Q: The target is a 4Fe-4S dicluster domain-containing protein from the Bacteroidota/Chlorobiota group.

Target sequence: MAETTKQKKVKGAVVITAERCKGCGFCVEFCPPDALKLSEQYNKKGYHPPILISEELCNGCNICGLMCPDFAIYGFISAQKKGAKAA

Starting nanobody binder, numbered sequentially along the chain: QVQLVESGGGLVQAGGSLRLSCAASGRTSSILITGWFRQAPGKEREIVGAIASYKPKTYYADSVRGRVTISRDYAQNTVYLQMNSLKPEDTAVYYCAAIAAPDDYYYYYYGIKMYWGQGTQVTVSS

This is the structural model for those sequences.
């Protein structure tokens, strides 16, 4: 019987400054864990900013922040649920 | 650890076509996204488009949608930006950028870095 040590991703989060967003959609389409979607709501500029679908999906990689030319979103490692120590 | 060199810029008449190349060297297997950006004088840098390695996604900005195509040649570690129906407002310095994973990728998506090329000038005359 093989006992597998399941490797858990570090929990991530995003900060979204919705009013900076121009609705390009890049962060939604390119998020590796698909943790984002476009909001149905408009910001004051008339664009749909991103929102987080679920905090459990985000890994904190910050690809969204690195590519966003508007500085409207960034990702980070937010919390460590039990067992933060390596192995 | 990734170097990017753009080429293919130049002067072209409105309505013409141009293909830009982004040749990558170094740890090219760690590249997750290659993107094209542009910056015209007096304007903010803007994304033109991007292509991912970890899923079959390409992205194009609304300002260029339908006129550009991004493609990849894995053997040459090169990403291309094909631009058609060029307009004077496409005049800008075009930058290639890459987001690359760290050495210890499978533990975390921590330490992802973005690398930039030096840029190539595209000038579209009316």
């Amino acid at each position: 019987m093989a006992e597998t040590t399941k490797q858990k991703k570090v929990k991530g989060a995003v900060v979204i400054t919705a009013e900076r967003c121009k609705g390009c959609g890049f962060c939604v389409e390119f998020c590796p864990p698909d943790a984002l979607k476009l909001s149905e709501q408009y910001n004051k500029k008339g664009y749909h900013p991103p929102i987080l679908i679920s905090e459990e999906l985000c890994n904190g990689c910050n690809i969204c922040g690195l590519m966003c030319p508007d500085f409207a979103i960034y990702g980070f490692i937010s919390a460590q649920k039990k067992g933060a120590k390596a192995a | 650890q990734v170097q990017l060199v753009e080429s293919g810029g130049g002067l072209v008449q409105a309505g013409g076509s141009l293909r830009l190349s982004c040749a990558a060297s170094g740890r090219t297997s760690s590249i997750l996204i290659t993107g094209w950006f542009r910056q015209a004088p007096g304007k903010e840098r803007e994304i033109v488009g991007a292509i991912a390695s970890y899923k079959p996604k390409t992205y194009y900005a609304d300002s260029v949608r339908g006129r550009v195509t991004i493609s990849r040649d894995y053997a040459q570690n090169t990403v291309y930006l094909q631009m058609n129906s060029l307009k004077p407002e496409d005049t800008a310095v075009y930058y290639c950028a890459a987001i690359a994973a760290p050495d210890d990728y499978y533990y975390y998506y921590y330490g992802i870095k973005m690398y930039w090329g030096q840029g190539t000038q595209v000038t579209v005359s009316s």

A: Every structure and every effect on binding here is a computed prediction, plausible perhaps, but unmeasured.

Q: In which direction do the binder mutations lysine 57 to histidine and tyrosine 107 to histidine together push binding?

A: Downward, by prediction, so the starting design remains the running best. In CDR2, Lys57 rests against the target's Phe30. His57 keeps that contact and adds a hydrogen bond to the target's Glu29. In CDR3, Tyr107 grazes the target's Gln7, while His107 has no lasting contact. Histidine is mostly neutral, so losing a positive charge near Glu29 may outweigh the new bond, though either mutation could be responsible.

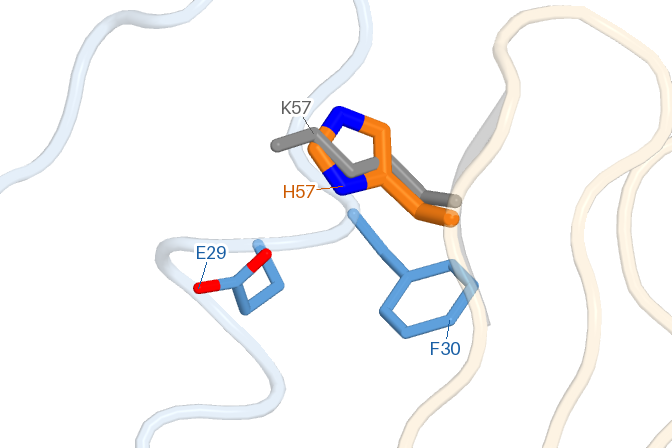
Lysine 57 to histidine, with the old side chain in gray, the new one in orange, and the target's Glu29 and Phe30 in blue. Here and below, any dashes link polar atoms that lie close in one sampled model; the text follows the consensus of the predictions, so the two can differ.

Q: Characterise the effect of isoleucine 99 to phenylalanine with tyrosine 109 to threonine, both in CDR3.

A: Unfavourable: predicted binding suffers. Ile99 lies against a hydrophobic helical patch formed by the target's Ile63, Leu66 and Met67, and the bulkier Phe99 loses Ile63. Tyr109 covers the target's Pro32 and Cys61, whereas the short Thr109 finds no stable partner. The binder also shifts, losing contacts with the target's Met67, Cys31 and Cys24 through its Phe37, Lys55 and Tyr59, respectively. Poorer fit at either mutated site could explain this.

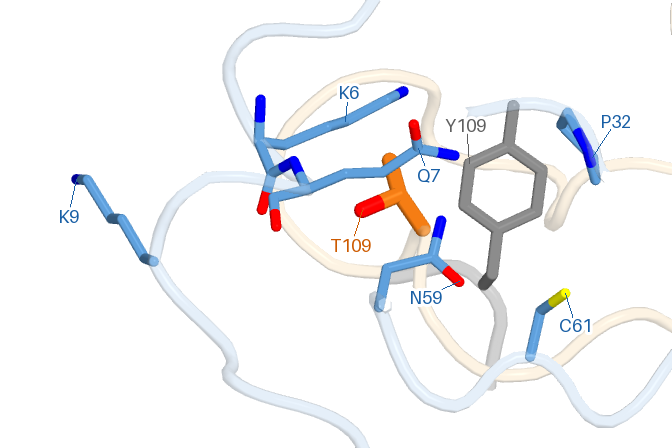
Tyrosine 109 to threonine, with target residues including Pro32, Asn59 and Cys61.

Q: Does the candidate with tyrosine 108 to phenylalanine bind more tightly than the running best?

A: No, about as tightly in the prediction, so it is not kept. Tyr108 in CDR3 only brushes the target's Val10. Without the hydroxyl, the ring settles against the target's Gln7, a contact near the start of that chain that seems to add little.

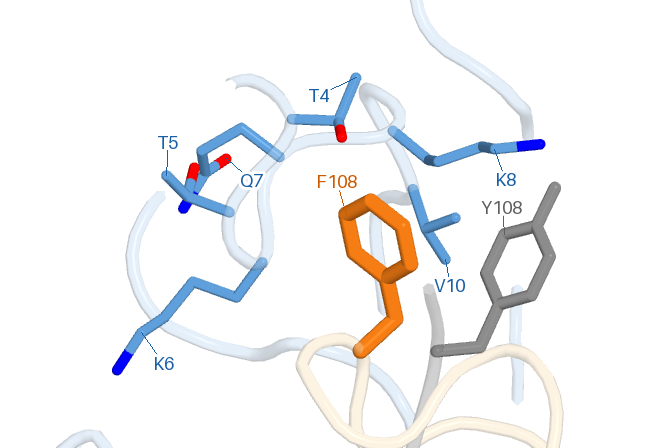
Tyrosine 108 to phenylalanine, with target residues including Gln7 and Val10.

Q: Does the candidate with threonine 58 to methionine lose affinity?

A: No, predicted affinity is preserved, and the running best stands. Thr58 in CDR2 skims the target's Glu29 and Phe30, and Met58 skims only Phe30. The longer hydrophobic side chain apparently finds little to bury itself against.

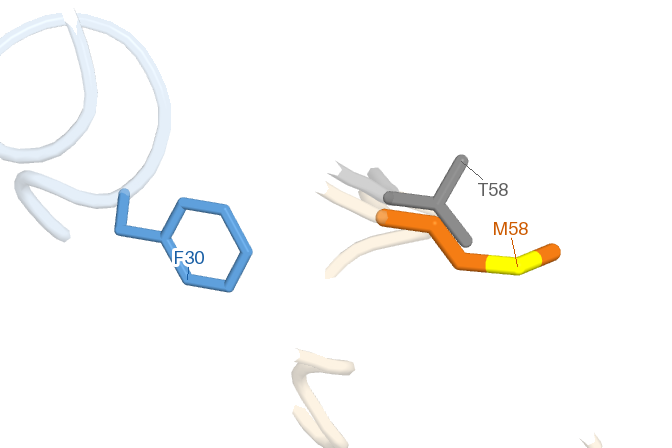
Threonine 58 to methionine, beside the target's Phe30.

Q: Is isoleucine 112 to alanine tolerated without loss of affinity?

A: Yes, with computed affinity about unchanged, though it is not carried forward. Ile112 in CDR3 sits against the target's Cys61, Ile63 and Leu66, while the small Ala112 scarcely reaches the latter two. The binder's Tyr109 gains contact with Ile63, which may compensate.

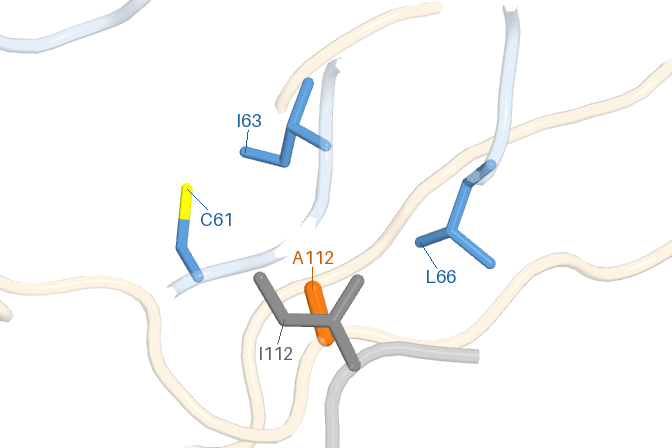
Isoleucine 112 to alanine, with the target's Cys61, Ile63 and Leu66.

Q: Say what isoleucine 33 to proline does to the interaction.

A: It greatly loosens the predicted interaction. Ile33 in CDR1 nestles against the target's aromatic Phe26 and Phe30. With proline, the binder cannot be placed reliably, so its new contacts are unknown. Proline restricts the backbone and lacks an amide hydrogen, so it may distort this segment as well as remove hydrophobic packing.

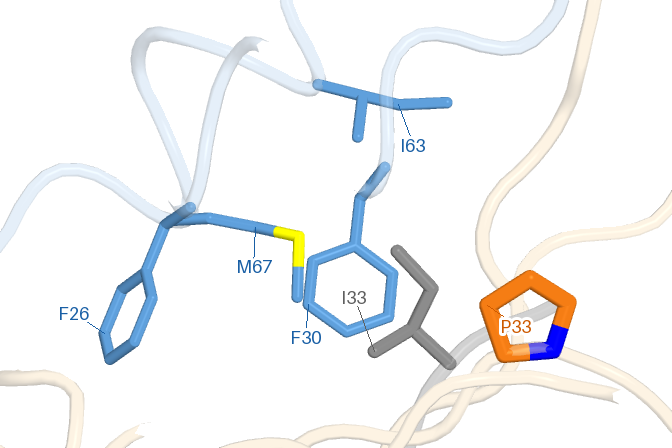
Isoleucine 33 to proline, with the target's Phe26, Phe30, Ile63 and Met67.

Q: In which direction does tyrosine 109 to phenylalanine push binding?

A: Nowhere; predicted binding stays put, and so does the running best. Tyr109 contacts the target's Pro32 and Cys61, and Phe109 keeps Cys61 while trading Pro32 for Asn59. The hydroxyl appears dispensable when an aromatic ring still covers this loop surface.

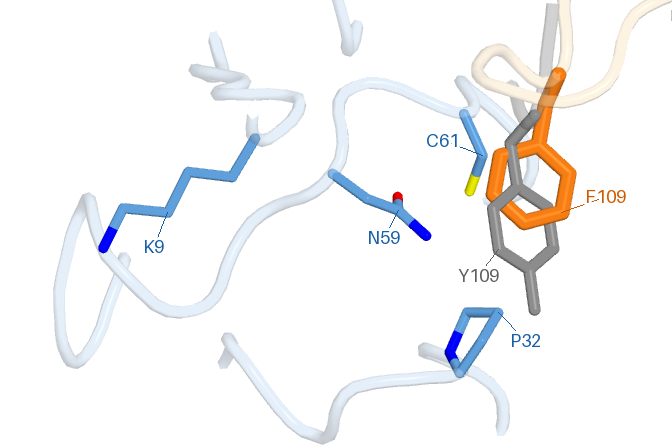
Tyrosine 109 to phenylalanine, with the target's Lys9, Pro32, Asn59 and Cys61.

Q: Characterise the effect of isoleucine 99 to glutamine with tyrosine 109 to arginine.

A: Strongly unfavourable: predicted binding suffers badly, and no trustworthy bound arrangement emerges. Glutamine puts a polar amide where isoleucine meets the target's Ile63, Leu66 and Met67. Arginine puts a charge where tyrosine meets the target's Pro32 and Cys61. Both surfaces probably prefer nonpolar partners, but the mutations' separate effects are unknown.

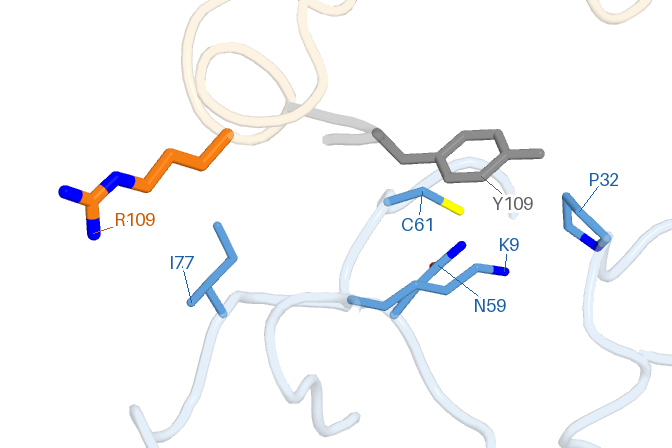
Tyrosine 109 to arginine, overlaid on the running best's pose, with target residues including Pro32, Cys61 and Ile77.

Q: Does the candidate with isoleucine 33 to arginine bind more tightly than the running best?

A: No, it is predicted to bind far less tightly. Isoleucine's fit against the target's Phe26 and Phe30 gives way to an uncertain placement of the whole binder. Burying a long, charged side chain there is probably costly. Together with proline, this suggests that position 33 needs a hydrophobic side chain on an ordinary backbone.

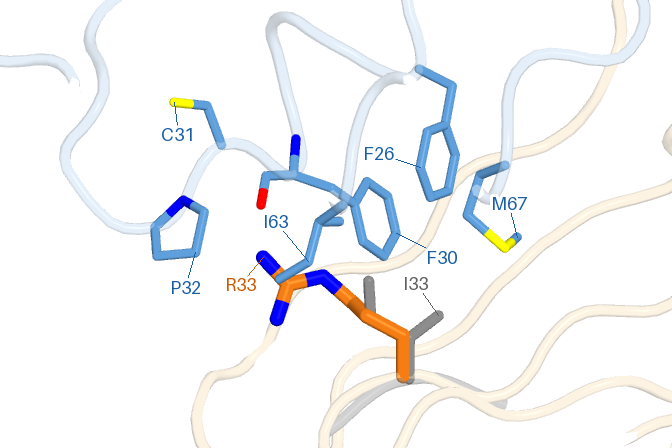
Isoleucine 33 to arginine, overlaid on the running best's pose, with target residues including Phe26, Phe30, Ile63 and Met67.

Q: Does pairing lysine 57 to histidine with lysine 113 to tyrosine cost affinity?

A: Yes, predicted affinity is lost. His57 keeps lysine's contact with the target's Phe30 and also leans on Glu29. Position 113 in CDR3 has no persistent target contact with either side chain. The contacts do not explain the drop. Both candidates containing His57 fare worse, which casts suspicion on it, but it never appears alone.

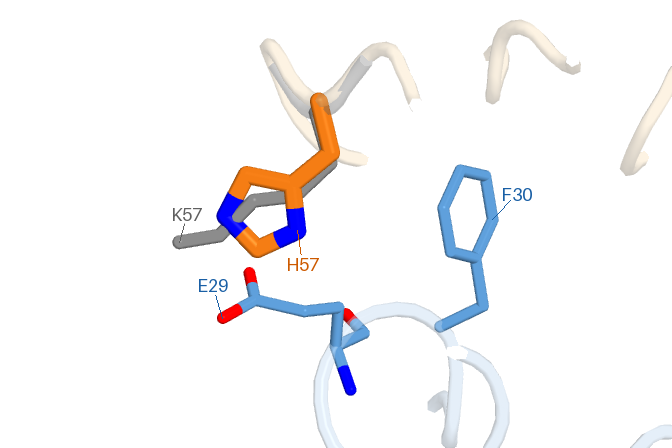
Lysine 57 to histidine, beside the target's Glu29 and Phe30.

Q: Is tyrosine 106 to glycine tolerated without loss of affinity?

A: Yes, modelled affinity is essentially unchanged, and the starting design is still the running best. Neither residue at this CDR3 position holds a contact with the target, which may be why a whole ring can go.

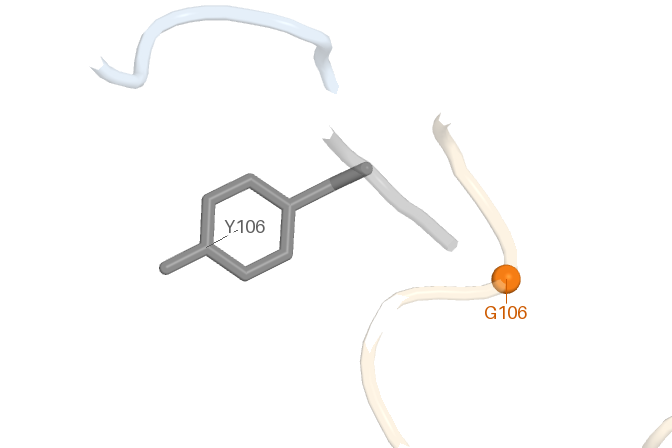
Tyrosine 106 to glycine, with the old binder overlaid on the new pose and no target residue near enough to draw.

Q: Say what threonine 58 to isoleucine with isoleucine 112 to leucine does to the interaction.

A: It tightens the predicted interaction, and both mutations enter the running best. Ile58 only grazes the target's Phe30, much as threonine does. Leu112 keeps the target's Cys61 and Ile63 but gives up Leu66. Elsewhere, the binder's Tyr54 gains the target's Ile63, and its Tyr107 settles onto the target's Gln7. Leucine's different branching may seat the loops better around Ile63, although a contribution from Ile58 cannot be excluded.

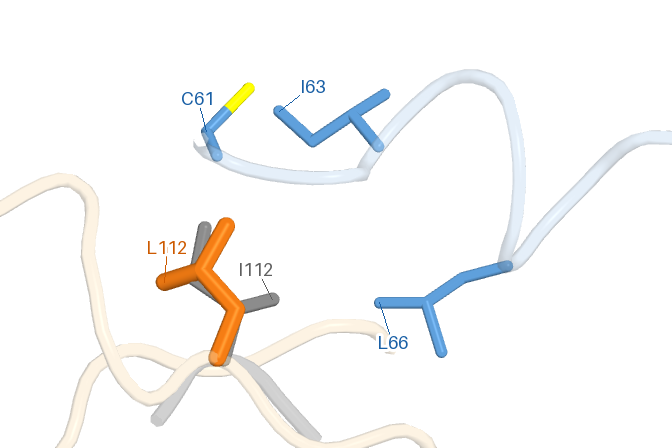
Isoleucine 112 to leucine, with the target's Cys61, Ile63 and Leu66.

Q: In which direction does proline 56 to aspartate push binding?

A: Upward, by prediction, so Asp56 joins Ile58 and Leu112 in the running best. Neither proline nor aspartate at this CDR2 position steadily touches the target. The binder's Ile47 gains the target's Cys24, while its Tyr54, Tyr107 and Met114 lose packing against the target's Phe30, Gln7 and Met67, respectively. These exchanges offer no clear explanation. Replacing a rigid proline may let the loop take a more suitable shape.

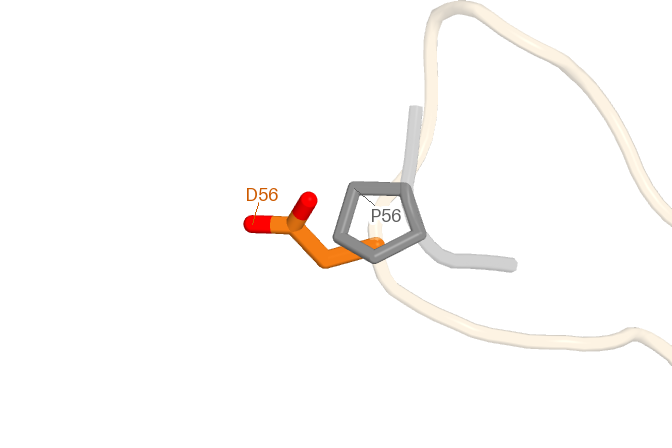
Proline 56 to aspartate, with no target residue close enough to show.

Q: Characterise the effect of tyrosine 105 to methionine with leucine 112 to alanine.

A: Unfavourable: computed binding suffers, and neither is kept. Position 105 in CDR3 has no stable target contact before or after. In the running best, Leu112 rests on the target's Ile63, whereas Ala112 merely brushes Leu66. The binder's Ile33 also loses Ile63, though its Met114 regains the target's Met67. Reduced cover of Ile63 is a plausible cause. Since alanine can replace isoleucine here at no evident cost, leucine may offer a fit that both lack, but Met105 could also matter.

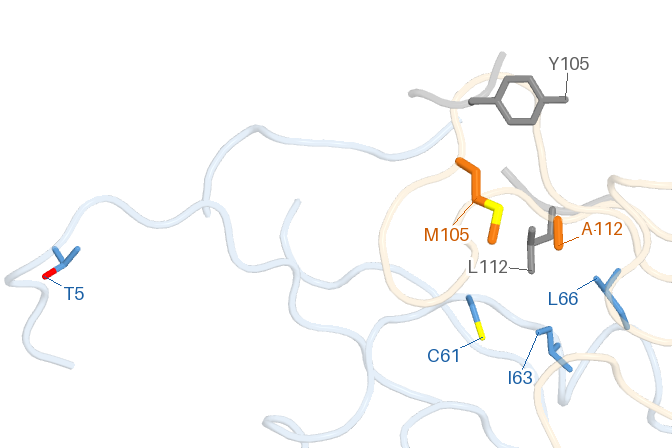
Leucine 112 to alanine and tyrosine 105 to methionine, with the target's Thr5, Cys61, Ile63 and Leu66.

Q: Does the candidate with tyrosine 59 to histidine and tyrosine 105 to histidine bind more tightly than the running best?

A: No, it is expected to bind about as tightly, so it is set aside. Tyr59 in CDR2 hydrogen bonds to the backbone of the target's Cys24 and lies against that residue, Phe26, Glu29 and Phe30. His59 loses Cys24 but keeps the others, which may suffice. Position 105 still has no steady partner.

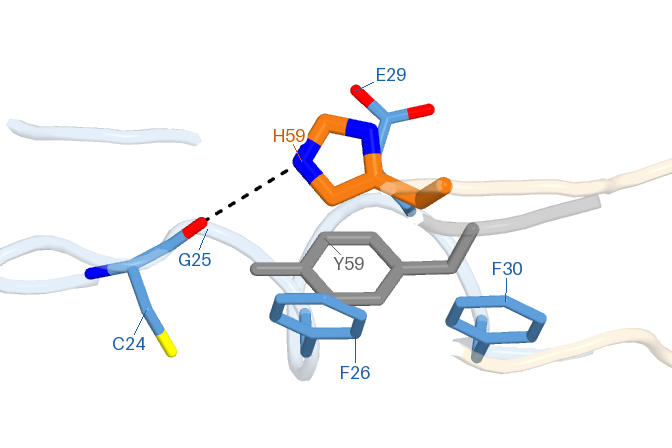
Tyrosine 59 to histidine, with the target's Cys24, Gly25, Phe26, Glu29 and Phe30.

Q: Does the candidate with tyrosine 59 to leucine and tyrosine 105 to leucine lose affinity?

A: No, predicted affinity is preserved, leaving the running best unchanged. Leu59 also gives up the target's Cys24 while retaining Phe26, Glu29 and Phe30, and position 105 remains unengaged. The binder's Lys57 gains the target's Glu29, and its Ile47 loses Cys24. Covering the helix seems to matter more at position 59 than an aromatic ring or the hydrogen bond.

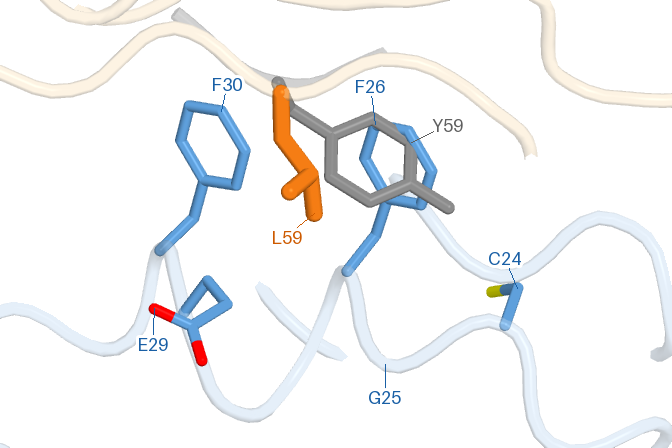
Tyrosine 59 to leucine, with the target's Cys24, Gly25, Phe26, Glu29 and Phe30.

Q: Which design is best overall?

A: The one combining proline 56 to aspartate, threonine 58 to isoleucine and isoleucine 112 to leucine. It is predicted to bind far better than the start, with a confidently modelled interface.

Its sequence is: QVQLVESGGGLVQAGGSLRLSCAASGRTSSILITGWFRQAPGKEREIVGAIASYKDKIYYADSVRGRVTISRDYAQNTVYLQMNSLKPEDTAVYYCAAIAAPDDYYYYYYGLKMYWGQGTQVTVSS

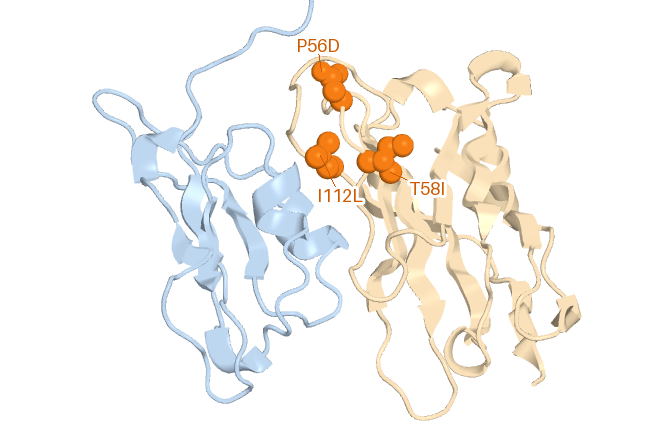
The final complex, with the target in pale blue, the binder in pale orange, and side chains that differ from the start as orange spheres.

Q: What does this target want from a binder?

A: The predictions favour hydrophobic cover of two helical patches. In the final design, the target's Ile63, Leu66 and Met67 are covered by the binder's Ile33, Phe37, Tyr54, Ile99, Leu112 and Met114. The target's Phe26 and Phe30 meet the binder's Ile47, Ala50, Ala52 and Tyr59. Polar contacts accompany these, though no mutation tests the following ones: the binder's Tyr54 and Lys55 hydrogen bond to the target's backbone, and its Lys55 and Glu44 form salt bridges with the target's Asp34 and Lys22.

The favoured choices are isoleucine at binder positions 33 and 99, tyrosine or phenylalanine at 109, aspartate over proline at 56, and Leu112 together with Ile58. Position 59 appears to accept histidine or leucine, and 106 and 108 tolerate the changes tried. The predictions argue most directly against proline or arginine at 33. From paired mutations only, they also discourage phenylalanine or glutamine at 99, threonine or arginine at 109, histidine at 57, and shrinking Leu112 to alanine.